The target is an S-protein homolog from Brassiceae.

Target sequence: MNYFVLFILVTSTYFGLNEACKKNQVEIHNQLGPGKVLQFHCRSGDDDIGVKTLNFNDVPYIIRFHDEIPNLTKWDCILRQGPKMEYSYDVQVYKAGPRLIPRCGQLRVWTAKIDGIYFTRKLSLPSGFALSWNKG

Starting minibinder sequence: DNQSKEYQNKMFEEYYKMIKKKVKLYEKFKKGFSKKQKLAVLEILLQATKELKEENEDFDFSKEQMKRLNKMEKKLKKLLKEAA

Predicted structure:
Amino acid sequence: MNYFVLFILVTSTYFGLNEACKKNQVEIHNQLGPGKVLQFHCRSGDDDIGVKTLNFNDVPYIIRFHDEIPNLTKWDCILRQGPKMEYSYDVQVYKAGPRLIPRCGQLRVWTAKIDGIYFTRKLSLPSGFALSWNKG
Amino acid sequence: DNQSKEYQNKMFEEYYKMIKKKVKLYEKFKKGFSKKQKLAVLEILLQATKELKEENEDFDFSKEQMKRLNKMEKKLKKLLKEAA
Repeated sequence: MNYFVLFILVTSTYFGLNEACKKNQVEIHNQLGPGKVLQFHCRSGDDDIGVKTLNFNDVPYIIRFHDEIPNLTKWDCILRQGPKMEYSYDVQVYKAGPRLIPRCGQLRVWTAKIDGIYFTRKLSLPSGFALSWNKG
Repeated sequence: DNQSKEYQNKMFEEYYKMIKKKVKLYEKFKKGFSKKQKLAVLEILLQATKELKEENEDFDFSKEQMKRLNKMEKKLKKLLKEAA
């Protein structure tokens, strides 16, 4: 019995540990309109980027990360807009599912507009309406 | 660029080759495995193949790449029947 061969066959790849596995990206875009500011605060299990702002049409903010193999990676962002920051949503902007193959190079594009929050997971698809703002 | 065709093709080829290499290794050594071990290995490889097919939701794999994955899935299902 060759337990070494069996071990090789049943283990997940370490593909996510080398240079061929690009980091995943979450992008935050402000398309609220001229003069309008987007506030956002993103956190994962291990990271907190603090409160940030984007002016209308600023270069998007990009969060780059690899999935953590023993833990399922999750990112959440509180998005806020309005003159008193009264419109908000606590968005789960990324969640790794349980997988044998590590995810690499994933894209999650979140765009704030006046009527809601828009999303796409690949650039070949236009962003679509995903979430309505909560007032409060 | 995570959405470049170059990156997507490289990522596809590395995962596909890894699955293919493991299937070849399984076929070479399968006589030394119990029925339970054969089923466990083949279910893992089948699940990995299905997960790579699902990456098309996040990427734009070619028709040829998807055909290769469909053929691999078919082969793994056949190997599962033989091991059962």

All structures and binding outcomes described here come from computational prediction, not from measurement.

The first mutant, carrying the binder replacements N2E, Q3E and Q47F, is predicted to bind much more weakly than the starting sequence, which remains the working design. Binder N2 and Q3 hydrogen-bond to the backbone of target K23 and L123, respectively, whereas neither glutamate holds a steady contact. Binder F47 rests on target L100 just as the glutamine does. Release of the N-terminal loop is the likeliest cause, although the replacements are not tested separately.

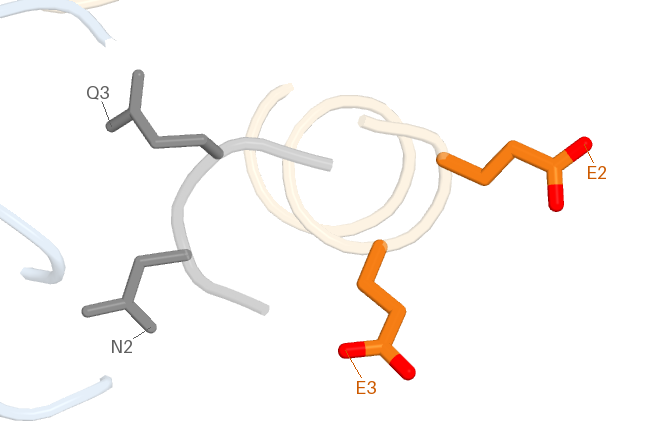
N2E and Q3E, with the old binder overlaid on the new pose, old side chains gray and new ones orange; target residues, blue in other close-ups, are too distant to be drawn. Throughout, dashed lines are the polar contacts of just the one model drawn; the text follows the consensus of the predictions, so the two can differ.

Combining E51D and L52I in helix 2 leaves predicted binding essentially unchanged, and neither is kept. The shorter aspartate still hydrogen-bonds to the backbone of target L100 and I101, though the salt bridge to target R99 is lost. Binder residue 52 only grazes target I101 in either form. The backbone bonds may therefore matter more than the charge pairing.

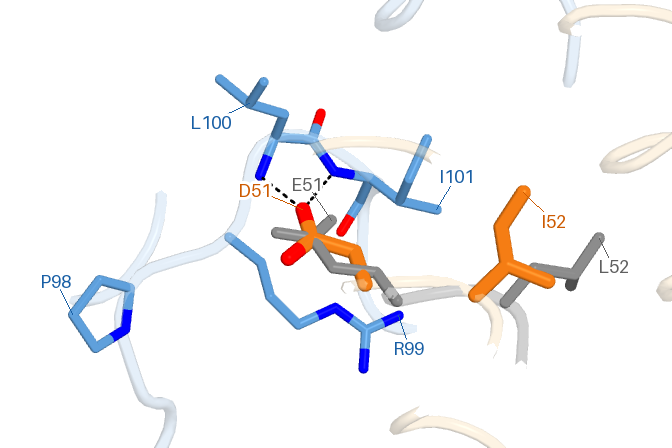
E51D and L52I beside target R99, L100 and I101.

F59H is predicted to boost binding and enters the working design. In this binder loop, phenylalanine lies against target G105 while its backbone hydrogen-bonds to target K122. Histidine preserves both interactions and adds a hydrogen bond to the backbone of target C104. Its advantage plausibly comes from offering a polar nitrogen within a flat ring.

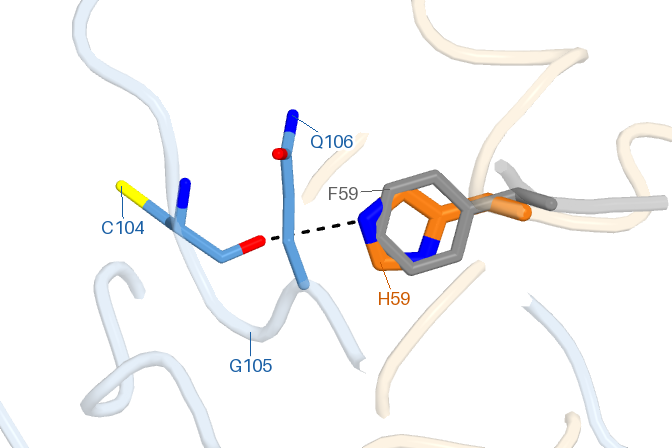
F59H with target C104, G105 and Q106.

The N2I and E14N mutant is predicted to bind more tightly, and both replacements are carried forward. Binder I2 gives up the hydrogen bond to target K23 but extends its packing from target K22 and G105 to Q25 and L107. Binder residue 14, in helix 1, touches target A20 before and after. The broader nonpolar contact at position 2 is a reasonable explanation, though its contribution is not isolated.

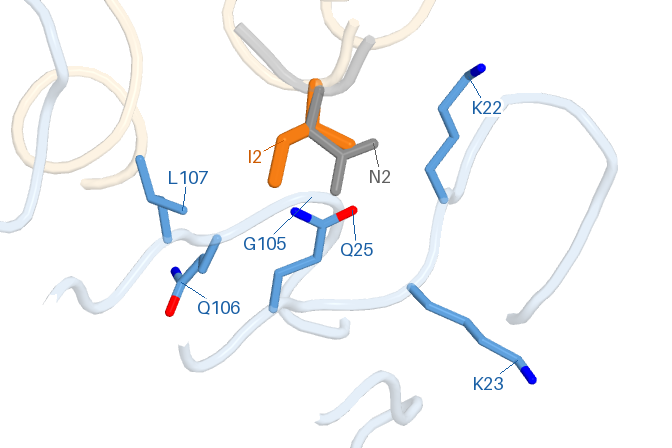
N2I among target K22, Q25, G105 and L107.

Y15F is neutral in the calculation, so tyrosine stays. Without the hydroxyl, this helix 1 residue loses its hydrogen bond to the backbone of target G16, and its contact with target F15 also goes. The ring still sits against target I101, P102 and C104, suggesting that this packing is its main contribution.

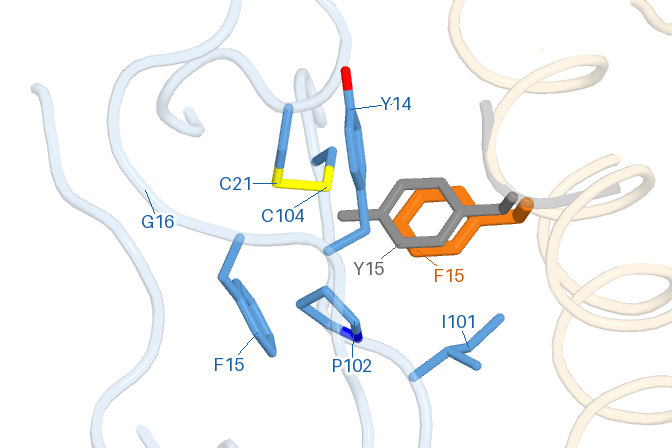
Binder Y15F near target F15, G16, I101, P102 and C104.

The calculation disfavors H59Y, and histidine is retained. Tyrosine also hydrogen-bonds to the backbone of target C104, but no longer lies against target G105, and binder Y7 loses that glycine too. The longer side chain may be unable to make the bond while keeping its ring close to the target loop.

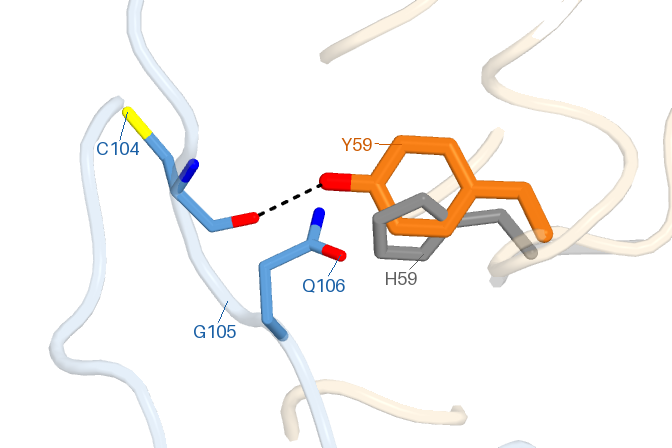
H59Y with target C104, G105 and Q106.

Together, K22E, Q37W and L52P are predicted to be severely damaging and are discarded. Binder K22 donates hydrogen bonds to the backbone of target I8 and T11, which a carboxylate cannot do; the glutamate touches target F7 instead. Binder residue 37 moves from target L6 to target N2, while P52 has no stable partner and may distort helix 2. The whole binder shifts on the target, so blame cannot be assigned to one replacement.

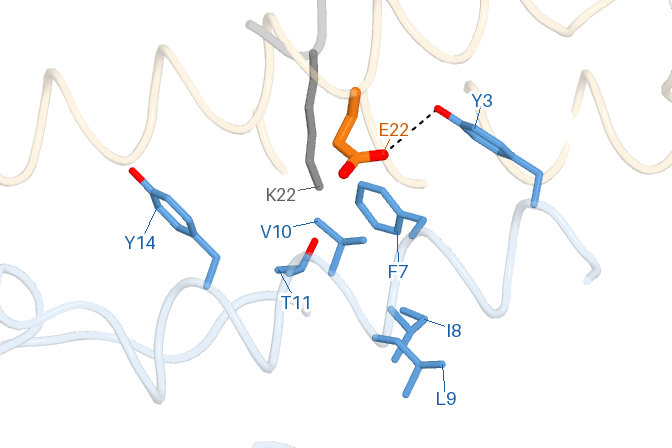
Binder K22E alongside target F7, I8, L9 and T11.

E54D with D60N is predicted to be tolerated, without a gain, and the working design is unchanged. Binder residue 54 only brushes target R99 at either length. Binder N60 replaces a salt bridge to target K122 and a hydrogen bond to target S124 with a hydrogen bond to that lysine, so a neutral polar group seems adequate here.

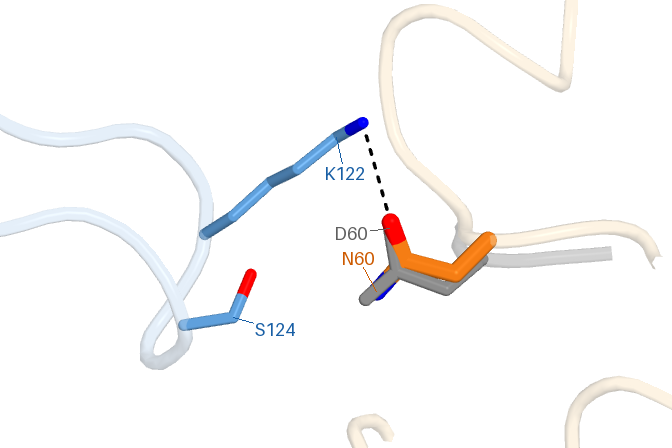
D60N beside target K122 and S124.

Predicted binding falls sharply with F33H and E51A, and the mutant is dropped. In the loop between the binder helices, H33 loses the phenylalanine's hydrophobic contacts with target L6 and L9. Binder A51 has no carboxylate to engage the backbone of target L100 and I101, and binder Y15 also separates from target G16, P102 and C104. Either replacement, or both, could account for the decline.

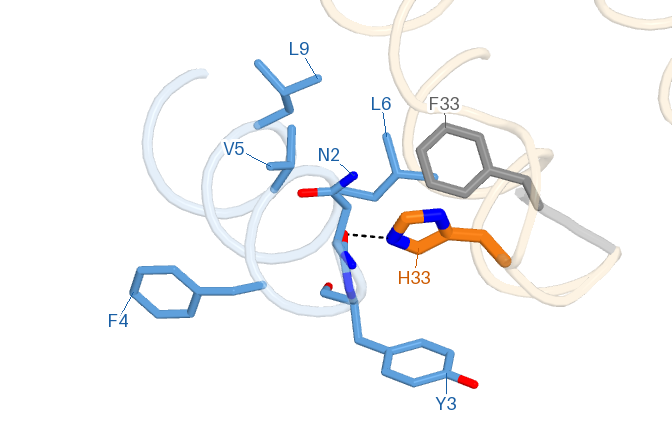
F33H near target N2, L6 and L9.

Q47M makes no appreciable difference to predicted binding and is not adopted. Glutamine and methionine both lean on target L100 from helix 2, so making this contact more hydrophobic appears to offer little.

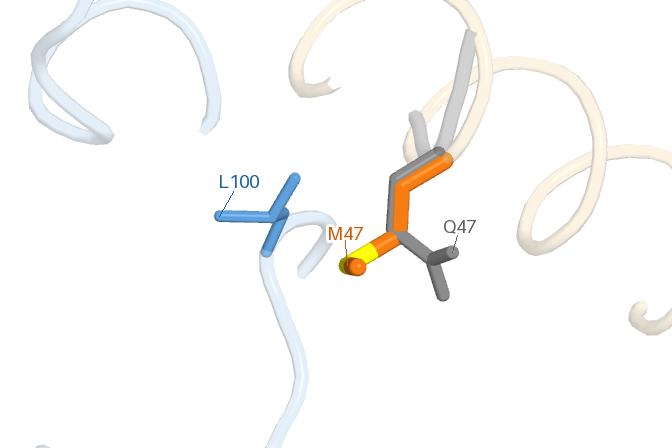
Q47M next to target L100.

A mutant bearing Q3N, E55Q and H59Y is predicted to bind more weakly and is set aside. The shorter binder N3 leaves target L107 and L123 for the backbone of target G105. Neutral binder Q55 loses the salt bridge to target R99 and the hydrogen bond to target Q106, turning to target P102 and R103. Because H59Y is disfavored alone, the cost of the other replacements is uncertain.

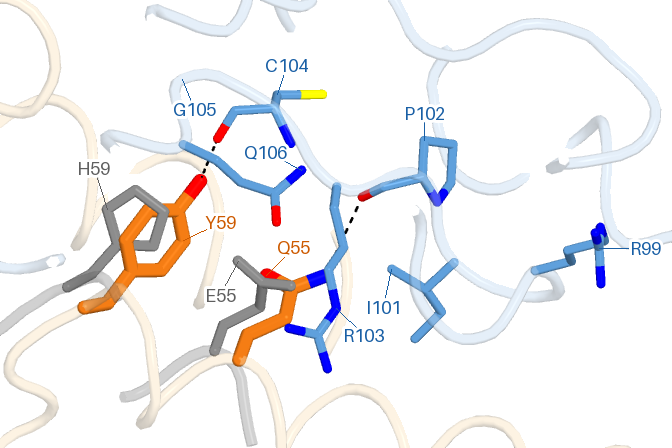
E55Q and H59Y with target R99, P102, R103, C104 and Q106.

V41W plus E51I is strongly disfavored by the calculation, and neither is kept. Binder V41 touches target L9, but the much larger tryptophan finds no lasting contact. Binder I51 stays against the target loop at R99 and I101, yet its side chain cannot hydrogen-bond to the backbone there. This echoes the mutant containing E51A, although again a second replacement shares possible responsibility.

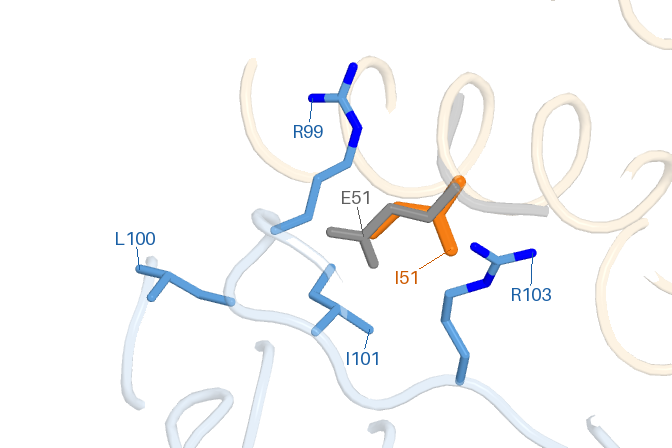
E51I beside target R99, L100, I101 and R103.

With I2L and V41L, predicted binding stays about level, and the working design stands. Binder L2 keeps target K22, Q25 and G105 while losing L107, and binder L41 still meets target L9. Both sites seem to accept a modest change in aliphatic shape.

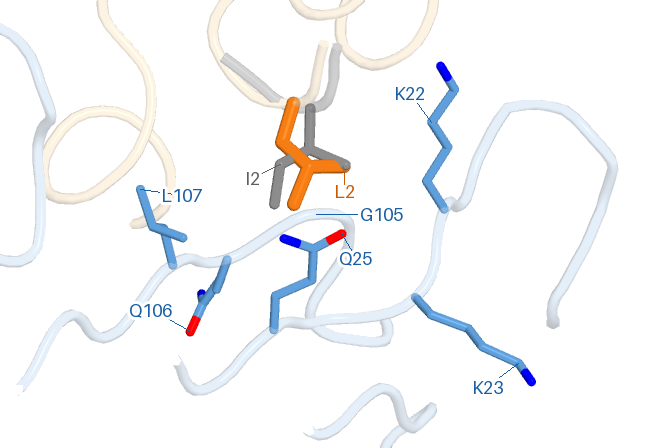
I2L among target K22, Q25, G105 and L107.

Pairing F29Y with H59Y is predicted to diminish binding, so the pair is rejected. Binder residue 29, in helix 1, contacts target V5 with either ring. Binder Y59 again bonds to target C104 without covering G105, which probably explains the result, given how H59Y behaves alone.

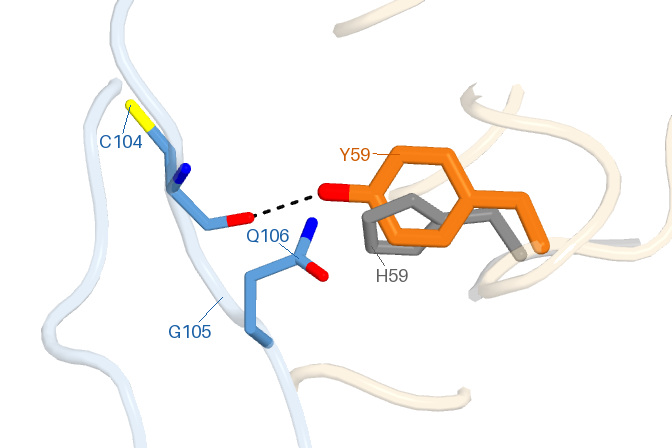
H59Y near target C104, G105 and Q106.

The H59Q and D60S mutant is predicted to bind more weakly and is not retained. Binder Q59 keeps the bond to target C104 but has no ring and loses target G105. The small binder S60 scarcely reaches target K122 and no longer bonds to target S124. Either loss may contribute; of the residues tried at binder position 59, only histidine combines the C104 bond with G105 packing.

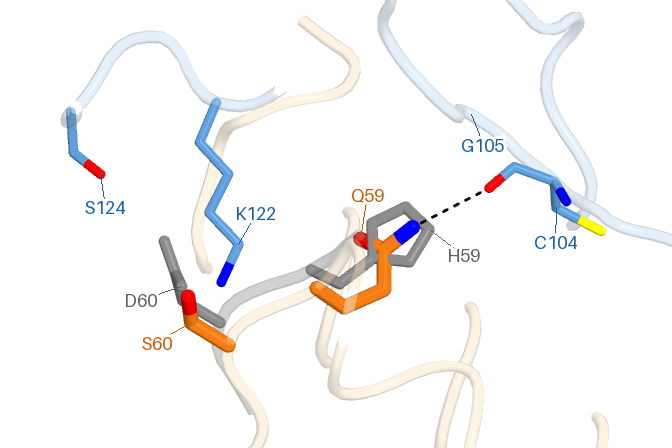
H59Q and D60S with target C104, G105, K122 and S124.

L52H is predicted to be damaging, and leucine remains. The leucine makes only glancing contact with target I101 and the histidine makes none that persists, so direct contacts explain little. Binder N14 loses target A20, however, and binder Y15 loses target G16 and P102. A polar ring here may disturb how the binder helices sit together.

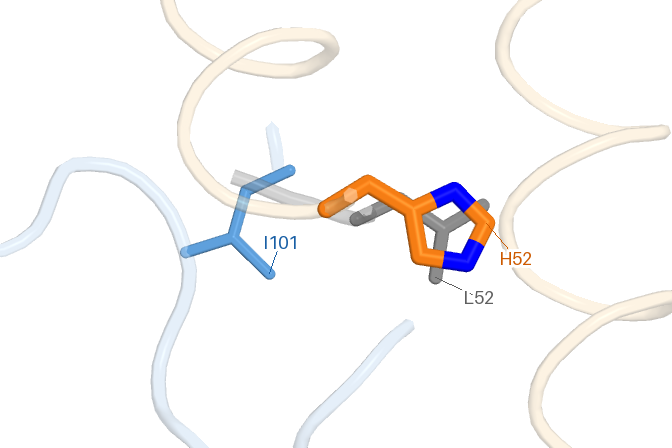
L52H next to target I101.

The calculation disfavors the combination of K10W, Y15F and E51K, which is not carried forward. Binder W10 gains packing against target E19 and A20, while binder F15 leaves target I101 and P102 for N18, A20 and C21. Binder K51 bonds to the backbone of target P102 instead of L100 and I101. A positive charge is plausibly ill suited beside target R99, though its effect is not isolated.

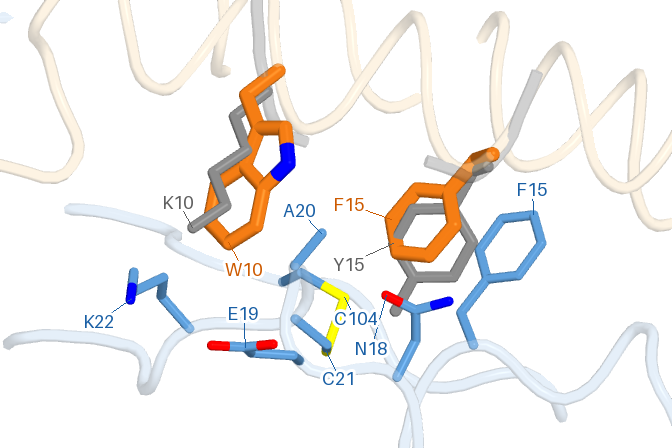
Binder Y15F and K10W near target F15, N18, E19, A20 and C21.

M18Q, L25F and Q37L are together predicted to be advantageous and join the working design. Binder L37, in helix 2, packs against target V5, I8 and L9, whereas the glutamine touches L6. In helix 1, binder F25 trades target V5 and L9 for I8, and binder Q18 keeps the contact with target F15. Binder F33 also gains target F4. A better hydrophobic fit to the target's N-terminal helix is a likely reason, but no single replacement can be credited.

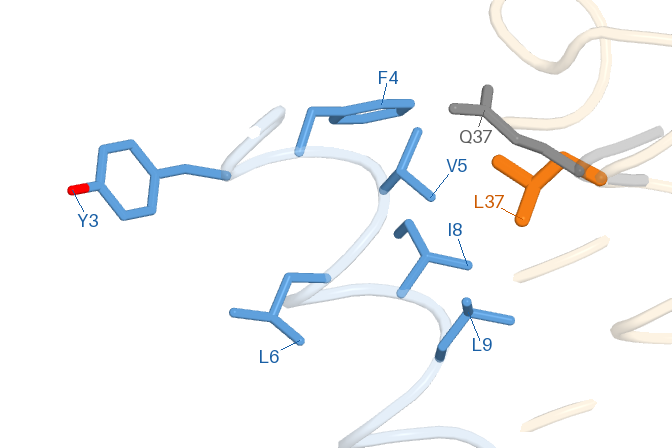
Q37L against target V5, L6, I8 and L9.

The best design overall carries N2I, E14N, M18Q, L25F, Q37L and F59H, and is predicted to bind far more tightly than the starting sequence, with a confidently modelled interface.

Final sequence: DIQSKEYQNKMFENYYKQIKKKVKFYEKFKKGFSKKLKLAVLEILLQATKELKEENEDHDFSKEQMKRLNKMEKKLKKLLKEAA

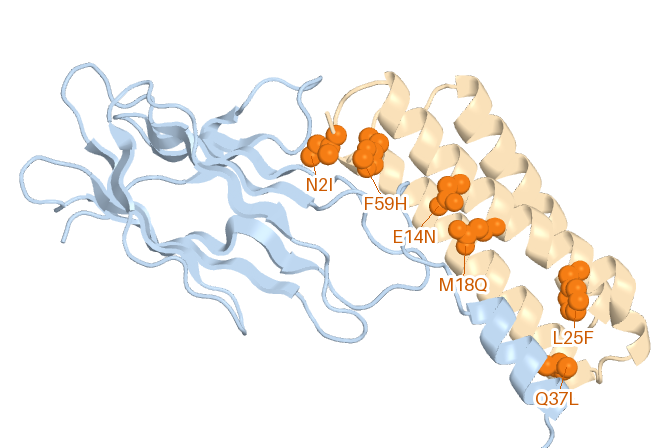
The final complex, with the target pale blue, the binder pale orange and side chains that differ from the start as orange spheres.

For this target, the predictions favor precise polar contacts along its R99 to Q106 loop. Binder position 51 does best with a carboxylate that engages the backbone of target L100 and I101, and position 59 with histidine against target C104 and G105. An aromatic ring at binder position 15 covers target I101, P102 and C104. Binder E55, D58 and D60 pair with target R99, R108, R121 and K122, although asparagine is tolerated at 60 and position 58 is untested.

Elsewhere, the favored designs have an aliphatic residue at binder position 2 beside Q3, and meet the target's N-terminal helix with hydrophobic residues at 25, 33 and 37 and a backbone-binding lysine at 22. Binder positions 47 and 54 appear more permissive. The predictions argue directly against tyrosine at 59 and histidine at 52. From combined replacements only, they also caution against acidic residues at 2, 3 or 22, histidine at 33, tryptophan at 41, proline at 52 and loss of the carboxylate at 51.